# Side-chain swaps in a minibinder against hemerythrin

The starting design is a 68-residue minibinder whose two helices lie against a helical face of hemerythrin from *Insolitispirillum peregrinum*. All structures and binding effects described here are computed, not measured.

Target sequence: MPIEWRDKLSVGEPTIDADHKMLIKMINDFEAQANIDFTRQLLSDTLKSLLEYGKAHFAREEMLQVRMGYLYHDSHRQEHRRLIRDIEAFARTYMTDASLELTPAVKMHILHFLRDWLINHIIDQDLKMKPFVMRQR

Starting binder: QSLTRAEFIAQLRETIADMEAYIAWLRARINGDDGDDFDDDDIAAAEDLLRILPVILRNFRRRLRALQ

Predicted structure:
Amino acid sequence: MPIEWRDKLSVGEPTIDADHKMLIKMINDFEAQANIDFTRQLLSDTLKSLLEYGKAHFAREEMLQVRMGYLYHDSHRQEHRRLIRDIEAFARTYMTDASLELTPAVKMHILHFLRDWLINHIIDQDLKMKPFVMRQR
Amino acid sequence: QSLTRAEFIAQLRETIADMEAYIAWLRARINGDDGDDFDDDDIAAAEDLLRILPVILRNFRRRLRALQ
Repeated sequence: MPIEWRDKLSVGEPTIDADHKMLIKMINDFEAQANIDFTRQLLSDTLKSLLEYGKAHFAREEMLQVRMGYLYHDSHRQEHRRLIRDIEAFARTYMTDASLELTPAVKMHILHFLRDWLINHIIDQDLKMKPFVMRQR
Repeated sequence: QSLTRAEFIAQLRETIADMEAYIAWLRARINGDDGDDFDDDDIAAAEDLLRILPVILRNFRRRLRALQ
């Protein structure tokens, strides 16, 4: 099932919201393409793109948090480091083992991981920024 | 619900268009078209995105060509 953007996911900062929308689109496009043709190239391209974009996105969030004096900056940054480690370890599993078969079960496992990686982070961590973002307006 | 091939092509085109618009918006902001509301940190963040997004866009364009 594709991830649907809802206004309740907004943290109230346009650049961060645009990043979240783009990350959602990247995961949804992976799902749709994998349902047609699930290949190692598709997986590699998706994981590399999500890793690179995710790093840049987390850096922007951390910079914003410093500027606004966000109370939970240190713990949020530690969650960003954990998320980067998680996706890096996930990528190593599937990109370094050529013998690993890309079955439908593997596809569903990857989709579950990617949805949790992004949506749980937004809900559990990023939405806490919203009151602090609103104060600066 | 699985997308049809035509629906997936439409979805890819929308993602590509959104990414192209985002790239254009970032370039316009770095160039100071509007009296430059971006500070130095905003410019650095935009430059990072402009390094990354064209690579991702190329991957999506390749996927679209393969389906057409």

The binder's first helix runs along target M22, K25 and D29 and reaches target I36. Its second helix sets nonpolar side chains against target M26 and Y53, while acidic residues around the connecting loop pair with target R67. Each mutant is made from, and compared with, the parent sequence, meaning the best design so far. Swaps always refer to the binder.

## 1. E14P/N59D

Binder E14 grazes target K25, and binder N59 rests against target D45. Carrying E14P/N59D, the binder is predicted to attach less firmly. No reliable pose emerges. Proline may distort the first helix, and the new aspartate may repel target D45.

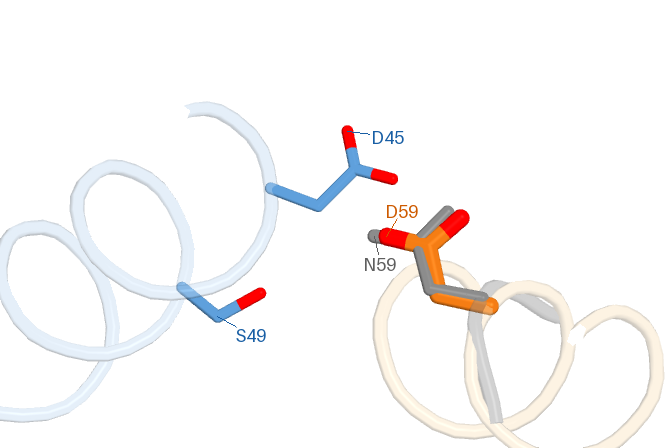
N59D near target D45 and S49, overlaid on the parent's pose, with the old side chain gray, the new one orange and target residues blue. Throughout, dashed lines are the polar contacts of just the one model drawn; a bond that most other predictions lack is treated as absent in the text.

## 2. I56V/F60W

Binder I56 packs against target M26, S49 and Y53, and binder F60 against target M26 and D29. The model says I56V/F60W weakens the interface. The placement becomes uncertain. Valine may underfill its site, or tryptophan may crowd the neighboring one.

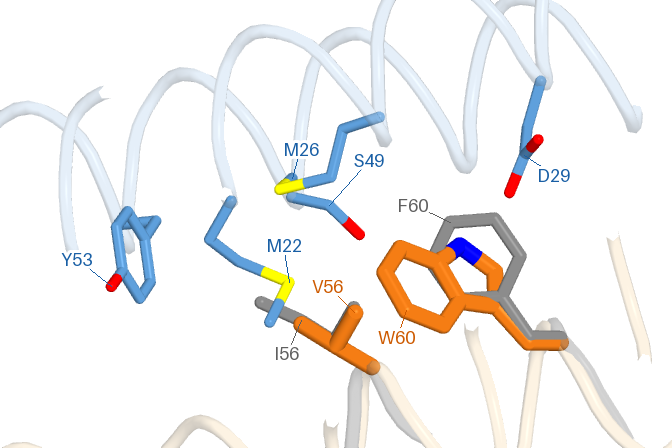
I56V/F60W overlaid on the parent's pose, with target M26, D29 and Y53.

## 3. M19D

Binder M19 lies against target M22. The short version for M19D: likely worse binding. The mutant has no dependable pose, plausibly because a short, charged side chain cannot replace the nonpolar contact between two methionines.

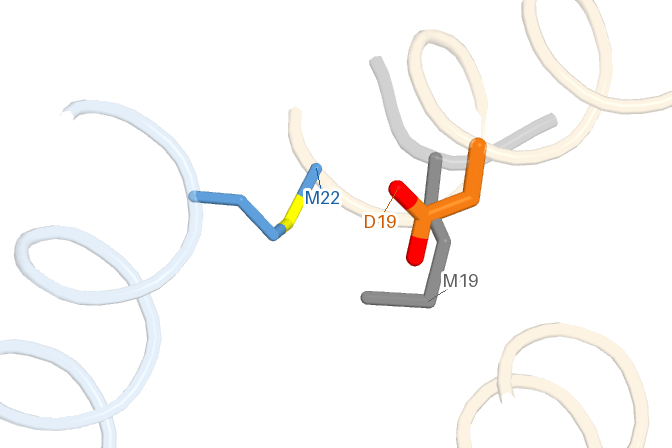
M19D overlaid on the parent's pose, beside target M22.

## 4. T15I/D18W

Binder T15 hydrogen-bonds to target D29, and binder D18 forms a salt bridge with target K25. By prediction, T15I/D18W may render the binder less potent at binding than the parent sequence. Its position is unresolved. Both swaps put hydrophobic groups opposite charged residues, so either could be responsible.

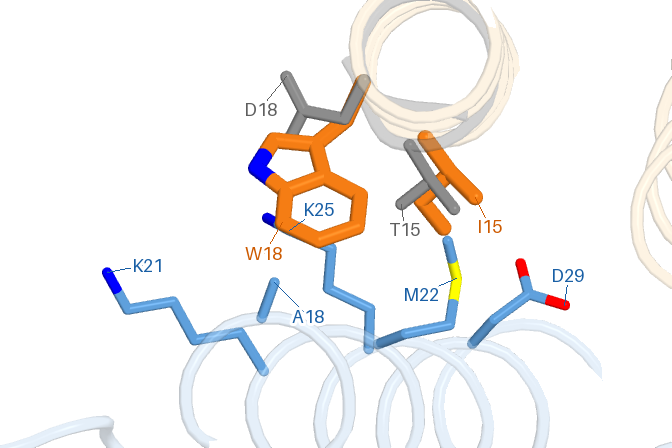
T15I/D18W with target M22, K25 and D29.

## 5. F8R/L49D

Binder F8 covers target A32, Q33 and I36, while binder L49 packs against target Y53 and R60. After F8R/L49D, the binder is expected to show a loss in affinity. No convincing complex forms. Placing charges at two packing sites probably costs more than any attraction to target R60 returns.

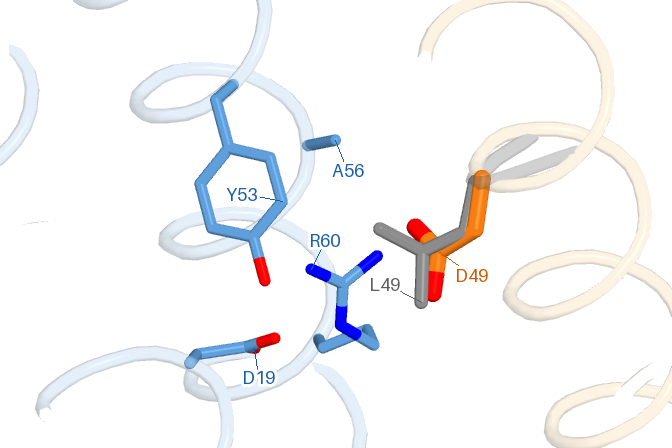
L49D overlaid on the parent's pose, near target Y53, A56 and R60.

## 6. T15N

Binder T15 both touches and hydrogen-bonds to target D29. Carrying T15N, the binder is predicted to hold the target less firmly. The pose is unreliable. Asparagine can also donate hydrogen bonds, so threonine's particular shape and hydroxyl position may matter more than polarity alone.

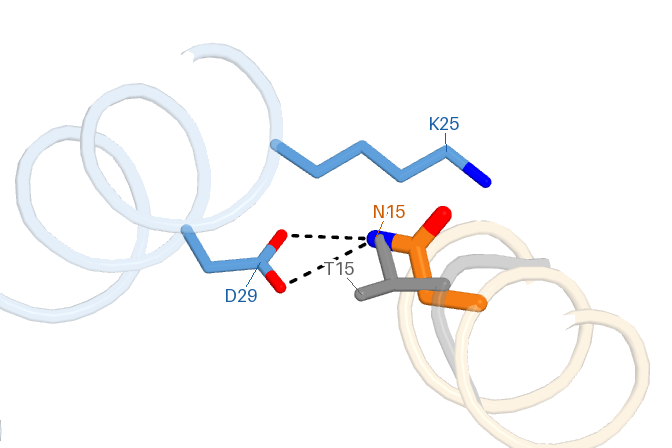
T15N beside target K25 and D29.

## 7. Q1P/F8Y

Binder Q1 brushes target M1, and binder F8 sits on target A32, Q33 and I36. The model says Q1P/F8Y strengthens the interface, and this mutant becomes the parent sequence.

Binder P1 makes no lasting contact. Binder Y8 keeps the ring's packing and adds hydrogen bonds to target D29 and Q33. Binder R63 gains a salt bridge with target D29, while binder Q11 and T15 lose their hydrogen bonds to it, and T15 now leans on target K25. The tyrosine hydroxyl is a plausible source of the gain, but neither swap is tested alone.

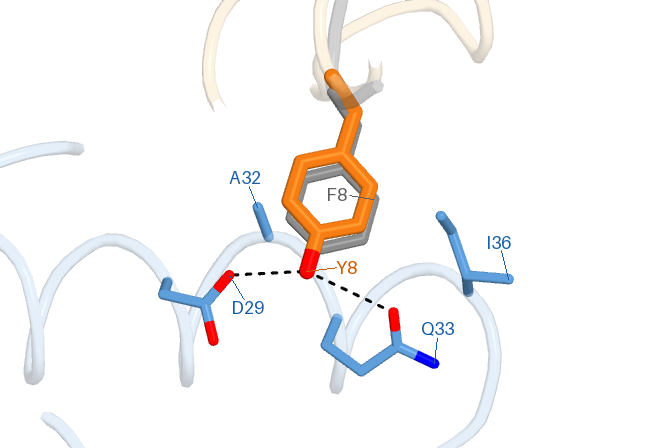
F8Y with target D29, A32, Q33 and I36.

## 8. L3Y/L67A

Binder L3 and L67 only skim target A32 and I36, respectively. The short version for L3Y/L67A: likely much worse binding. No trustworthy pose remains. Such light contacts do not explain the loss, though the leucines may help hold the binder's ends together.

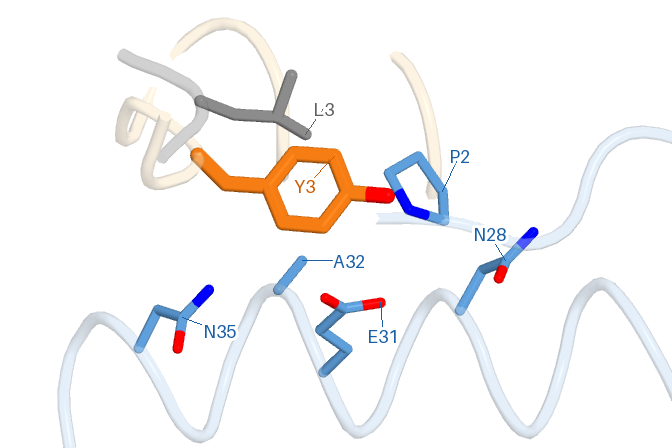
L3Y near target N28, E31, A32 and N35.

## 9. D42E

Binder D42 forms a salt bridge with target R67. In the model, D42E may render the binder more potent at binding, and the swap is carried forward. Glutamate keeps the bridge, while binder D41 stops packing against target M63. The longer side chain may suit the helix or reach the arginine more easily, but the contacts show no clear cause.

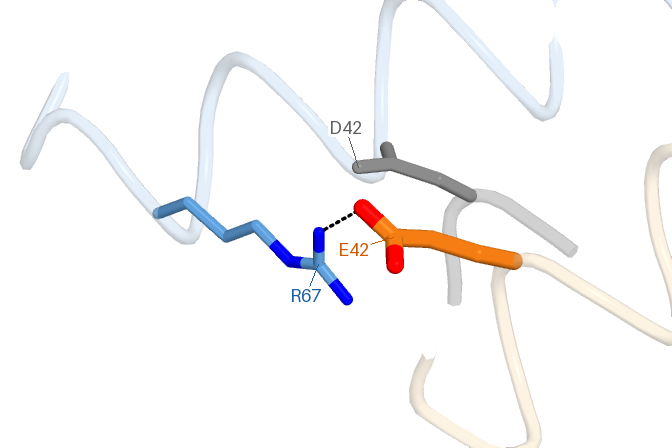
D42E beside target R67.

## 10. Y8Q/A45D

Binder Y8 hydrogen-bonds to target D29 and Q33 and covers target A32 and I36; binder A45 just reaches target R60. After Y8Q/A45D, the binder is expected to show a large loss in affinity. The model cannot settle on a pose, and this pair alone does not reveal which swap is responsible.

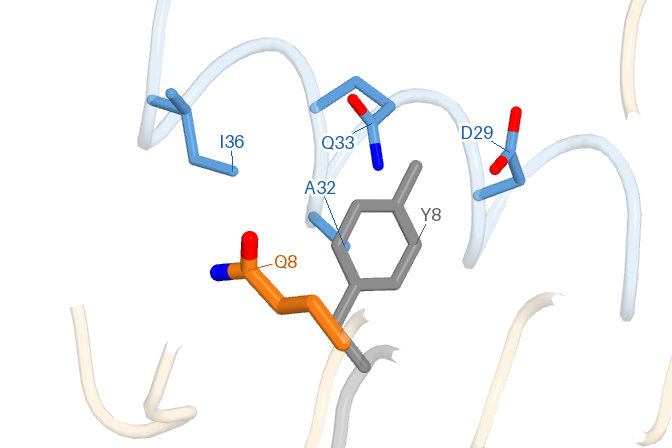
Y8Q with target D29, A32, Q33 and I36.

## 11. I52L/F60S

Binder I52 packs against target E52 and Y53, and binder F60 against target M26 and D29. Carrying I52L/F60S, the binder is predicted to attach far less firmly. Its placement is uncertain. Serine probably leaves a gap where the ring sat, although leucine's different branching could also contribute.

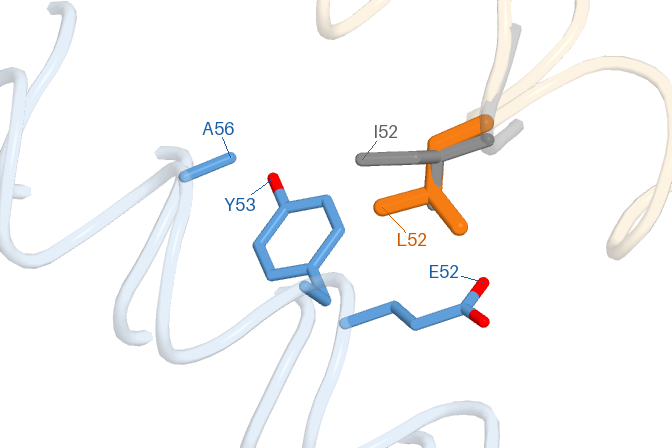
I52L near target E52, Y53 and A56.

## 12. Y8M/R62K

Binder Y8 bonds to target D29 and Q33, and binder R62 pairs with target D45. The model says Y8M/R62K greatly weakens the interface. Methionine retains packing on target A32 and I36 but makes neither hydrogen bond, and lysine finds no steady partner. Polar contacts lost on both helices may account for the decline.

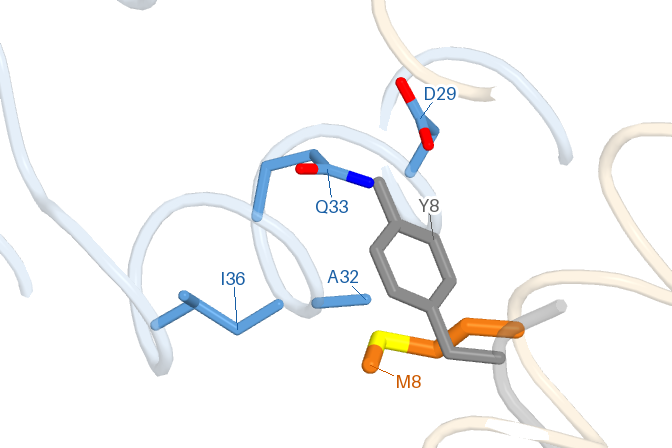
Y8M with target D29, A32, Q33 and I36.

## 13. Y8Q

Binder Y8, which spans target D29, A32, Q33 and I36, is now swapped alone. The short version for Y8Q: likely much worse binding. No dependable pose results. In this background, flexible glutamine apparently cannot replace the tyrosine's combination of packing and hydrogen bonding.

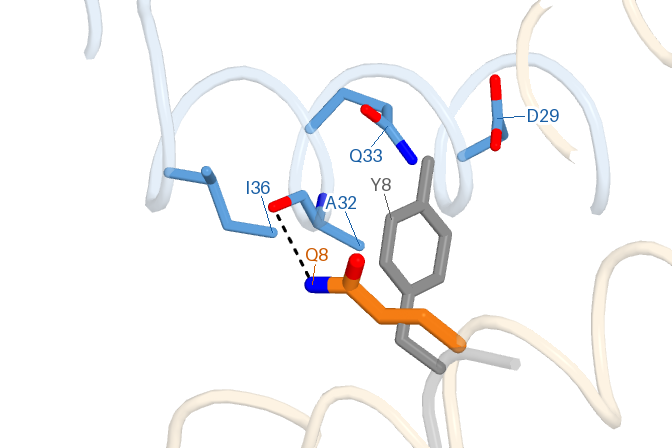
Y8Q with target D29, A32, Q33 and I36.

## 14. A45D

Binder A45 sits at the edge of contact with target R60. By prediction, A45D may render the binder far less potent at binding. The aspartate does form a salt bridge with target R60, and binder R63 gains packing on target D29, but binder Y8 loses its hold on target Q33. The new ion pair may shift the binder at the expense of a distant contact. Both swaps from mutant 10 are thus unfavorable individually.

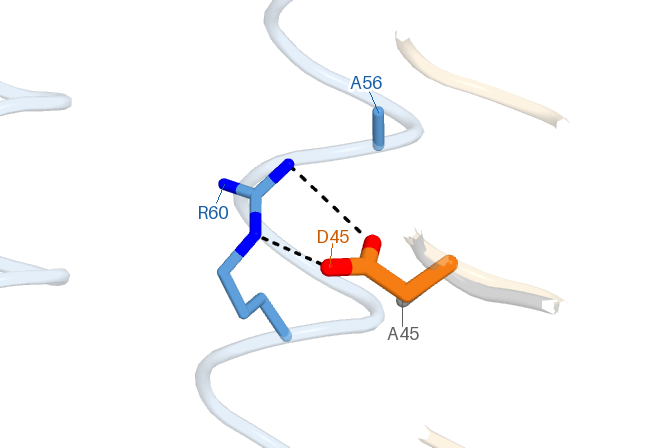
A45D beside target A56 and R60.

## 15. R63M

Binder R63 forms a salt bridge with target D29. After R63M, the binder is expected to show a steep loss in affinity. The pose is no longer reliable. Methionine offers a long side chain but neither charge nor hydrogen-bond donors, which this site seems to need.

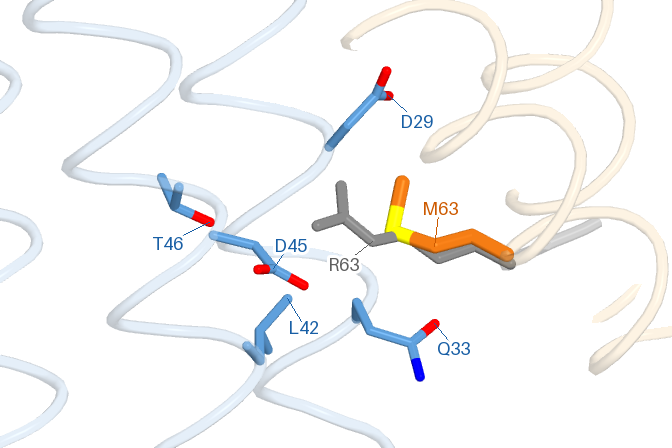
R63M near target D29, Q33 and L42.

## 16. Q11T/D18Q

Binder Q11 lightly touches target N28, D29 and A32, and binder D18 pairs with target K25. Carrying Q11T/D18Q, the binder is predicted to attach much less firmly. No clear pose emerges. As in mutant 4, the charge facing target K25 is removed, but a second swap again prevents attribution.

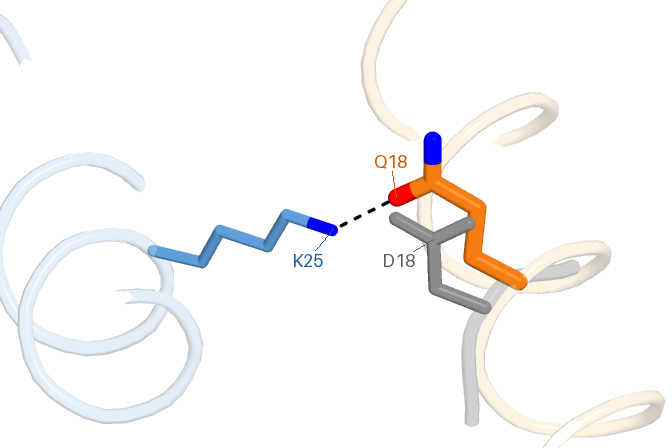
D18Q beside target K25.

## 17. I56Q/F60W

Binder I56 sits among target M26, S49 and Y53, next to binder F60 on target M26 and D29. The model says I56Q/F60W severely weakens the interface. The binder cannot be placed with confidence. Burying an amide in a largely nonpolar site is probably costly, and the tryptophan shared with mutant 2 may be too bulky.

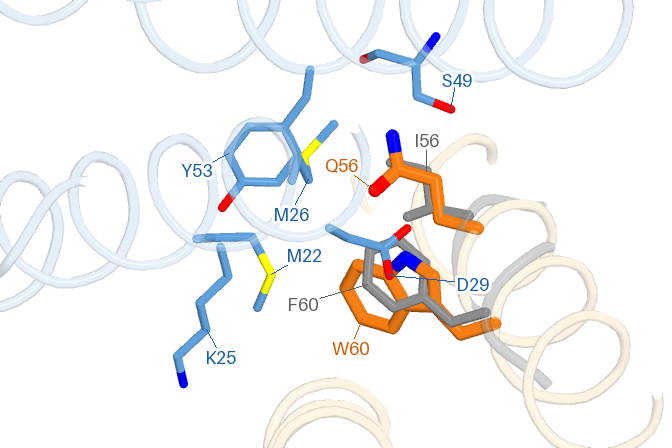
I56Q/F60W overlaid on the parent's pose, with target M26, D29, S49 and Y53.

## 18. D39W/R63E

Binder D39 pairs with target R67, and binder R63 with target D29. The short version for D39W/R63E: likely far worse binding. No credible pose remains. Both ion pairs become impossible, and the glutamate may be repelled by target D29.

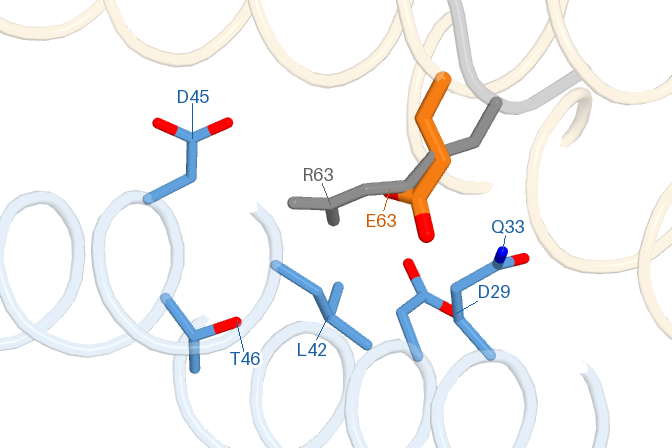
R63E near target D29, Q33 and D45.

## 19. Y8Q/F60Y

Binder Y8 hydrogen-bonds to target D29 and Q33, while binder F60 packs against target M26 and D29. In the model, Y8Q/F60Y may render the binder more potent at binding, and both swaps are kept.

Binder Y60 hydrogen-bonds to target D29, and binder Q8 bonds to the backbone of target A32 and touches target I36. Binder Q11 gains bonds to target D29 and the backbone of target N28, and binder L3 settles onto target A32. Binder R63 loses its salt bridge, and binder T15 its packing on target K25. Because Y8Q alone is strongly unfavorable, F60Y makes the difference in this background, perhaps by taking over as the hydroxyl donor to target D29. F60Y alone is untested.

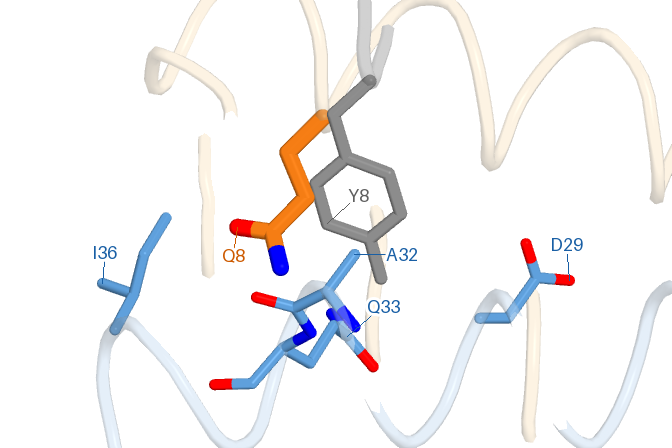
Y8Q with target D29, A32, Q33 and I36.

## The resulting design

Mutant 19 is the best overall, differing from the start by Q1P/F8Q/D42E/F60Y. It has a confidently modelled interface and is predicted to bind far better than the starting design.

Final binder: PSLTRAEQIAQLRETIADMEAYIAWLRARINGDDGDDFDDDEIAAAEDLLRILPVILRNYRRRLRALQ

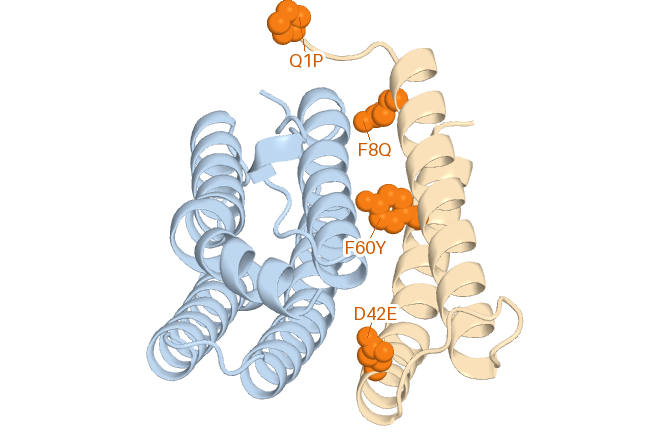
The final complex, with the target pale blue, the binder pale orange and side chains that differ from the start as orange spheres.

## What the predictions favor

The predictions favor hydrogen-bond donors gathered around target D29, supplied in the final design by binder Q11, T15 and Y60. Every improved design has a tyrosine bonded to that aspartate, from position 8 or 60, and glutamine at 8 is favored only alongside Y60. Binder R63 is worth keeping: it ends up bonding to target Q33 and the backbone of target D29.

Nonpolar side chains carry the adjoining surface, with binder M19 on target M22 and binder L49, I52, L53 and I56 around target M26, E52 and Y53. At the edges, acidic binder E14 and D18 face target K25, and binder D39 faces target R67. Glutamate is preferred to aspartate at binder position 42, although its salt bridge is absent from the final model.

The single swaps argue against aspartate at binder position 19 or 45, asparagine at 15 and methionine at 63. Less decisively, the paired swaps argue against proline within the first helix, polar groups in the nonpolar patch, and tryptophan or serine at 60. An added salt bridge does not by itself improve predicted binding, and a swap's value can depend on which other residues meet the same target side chain.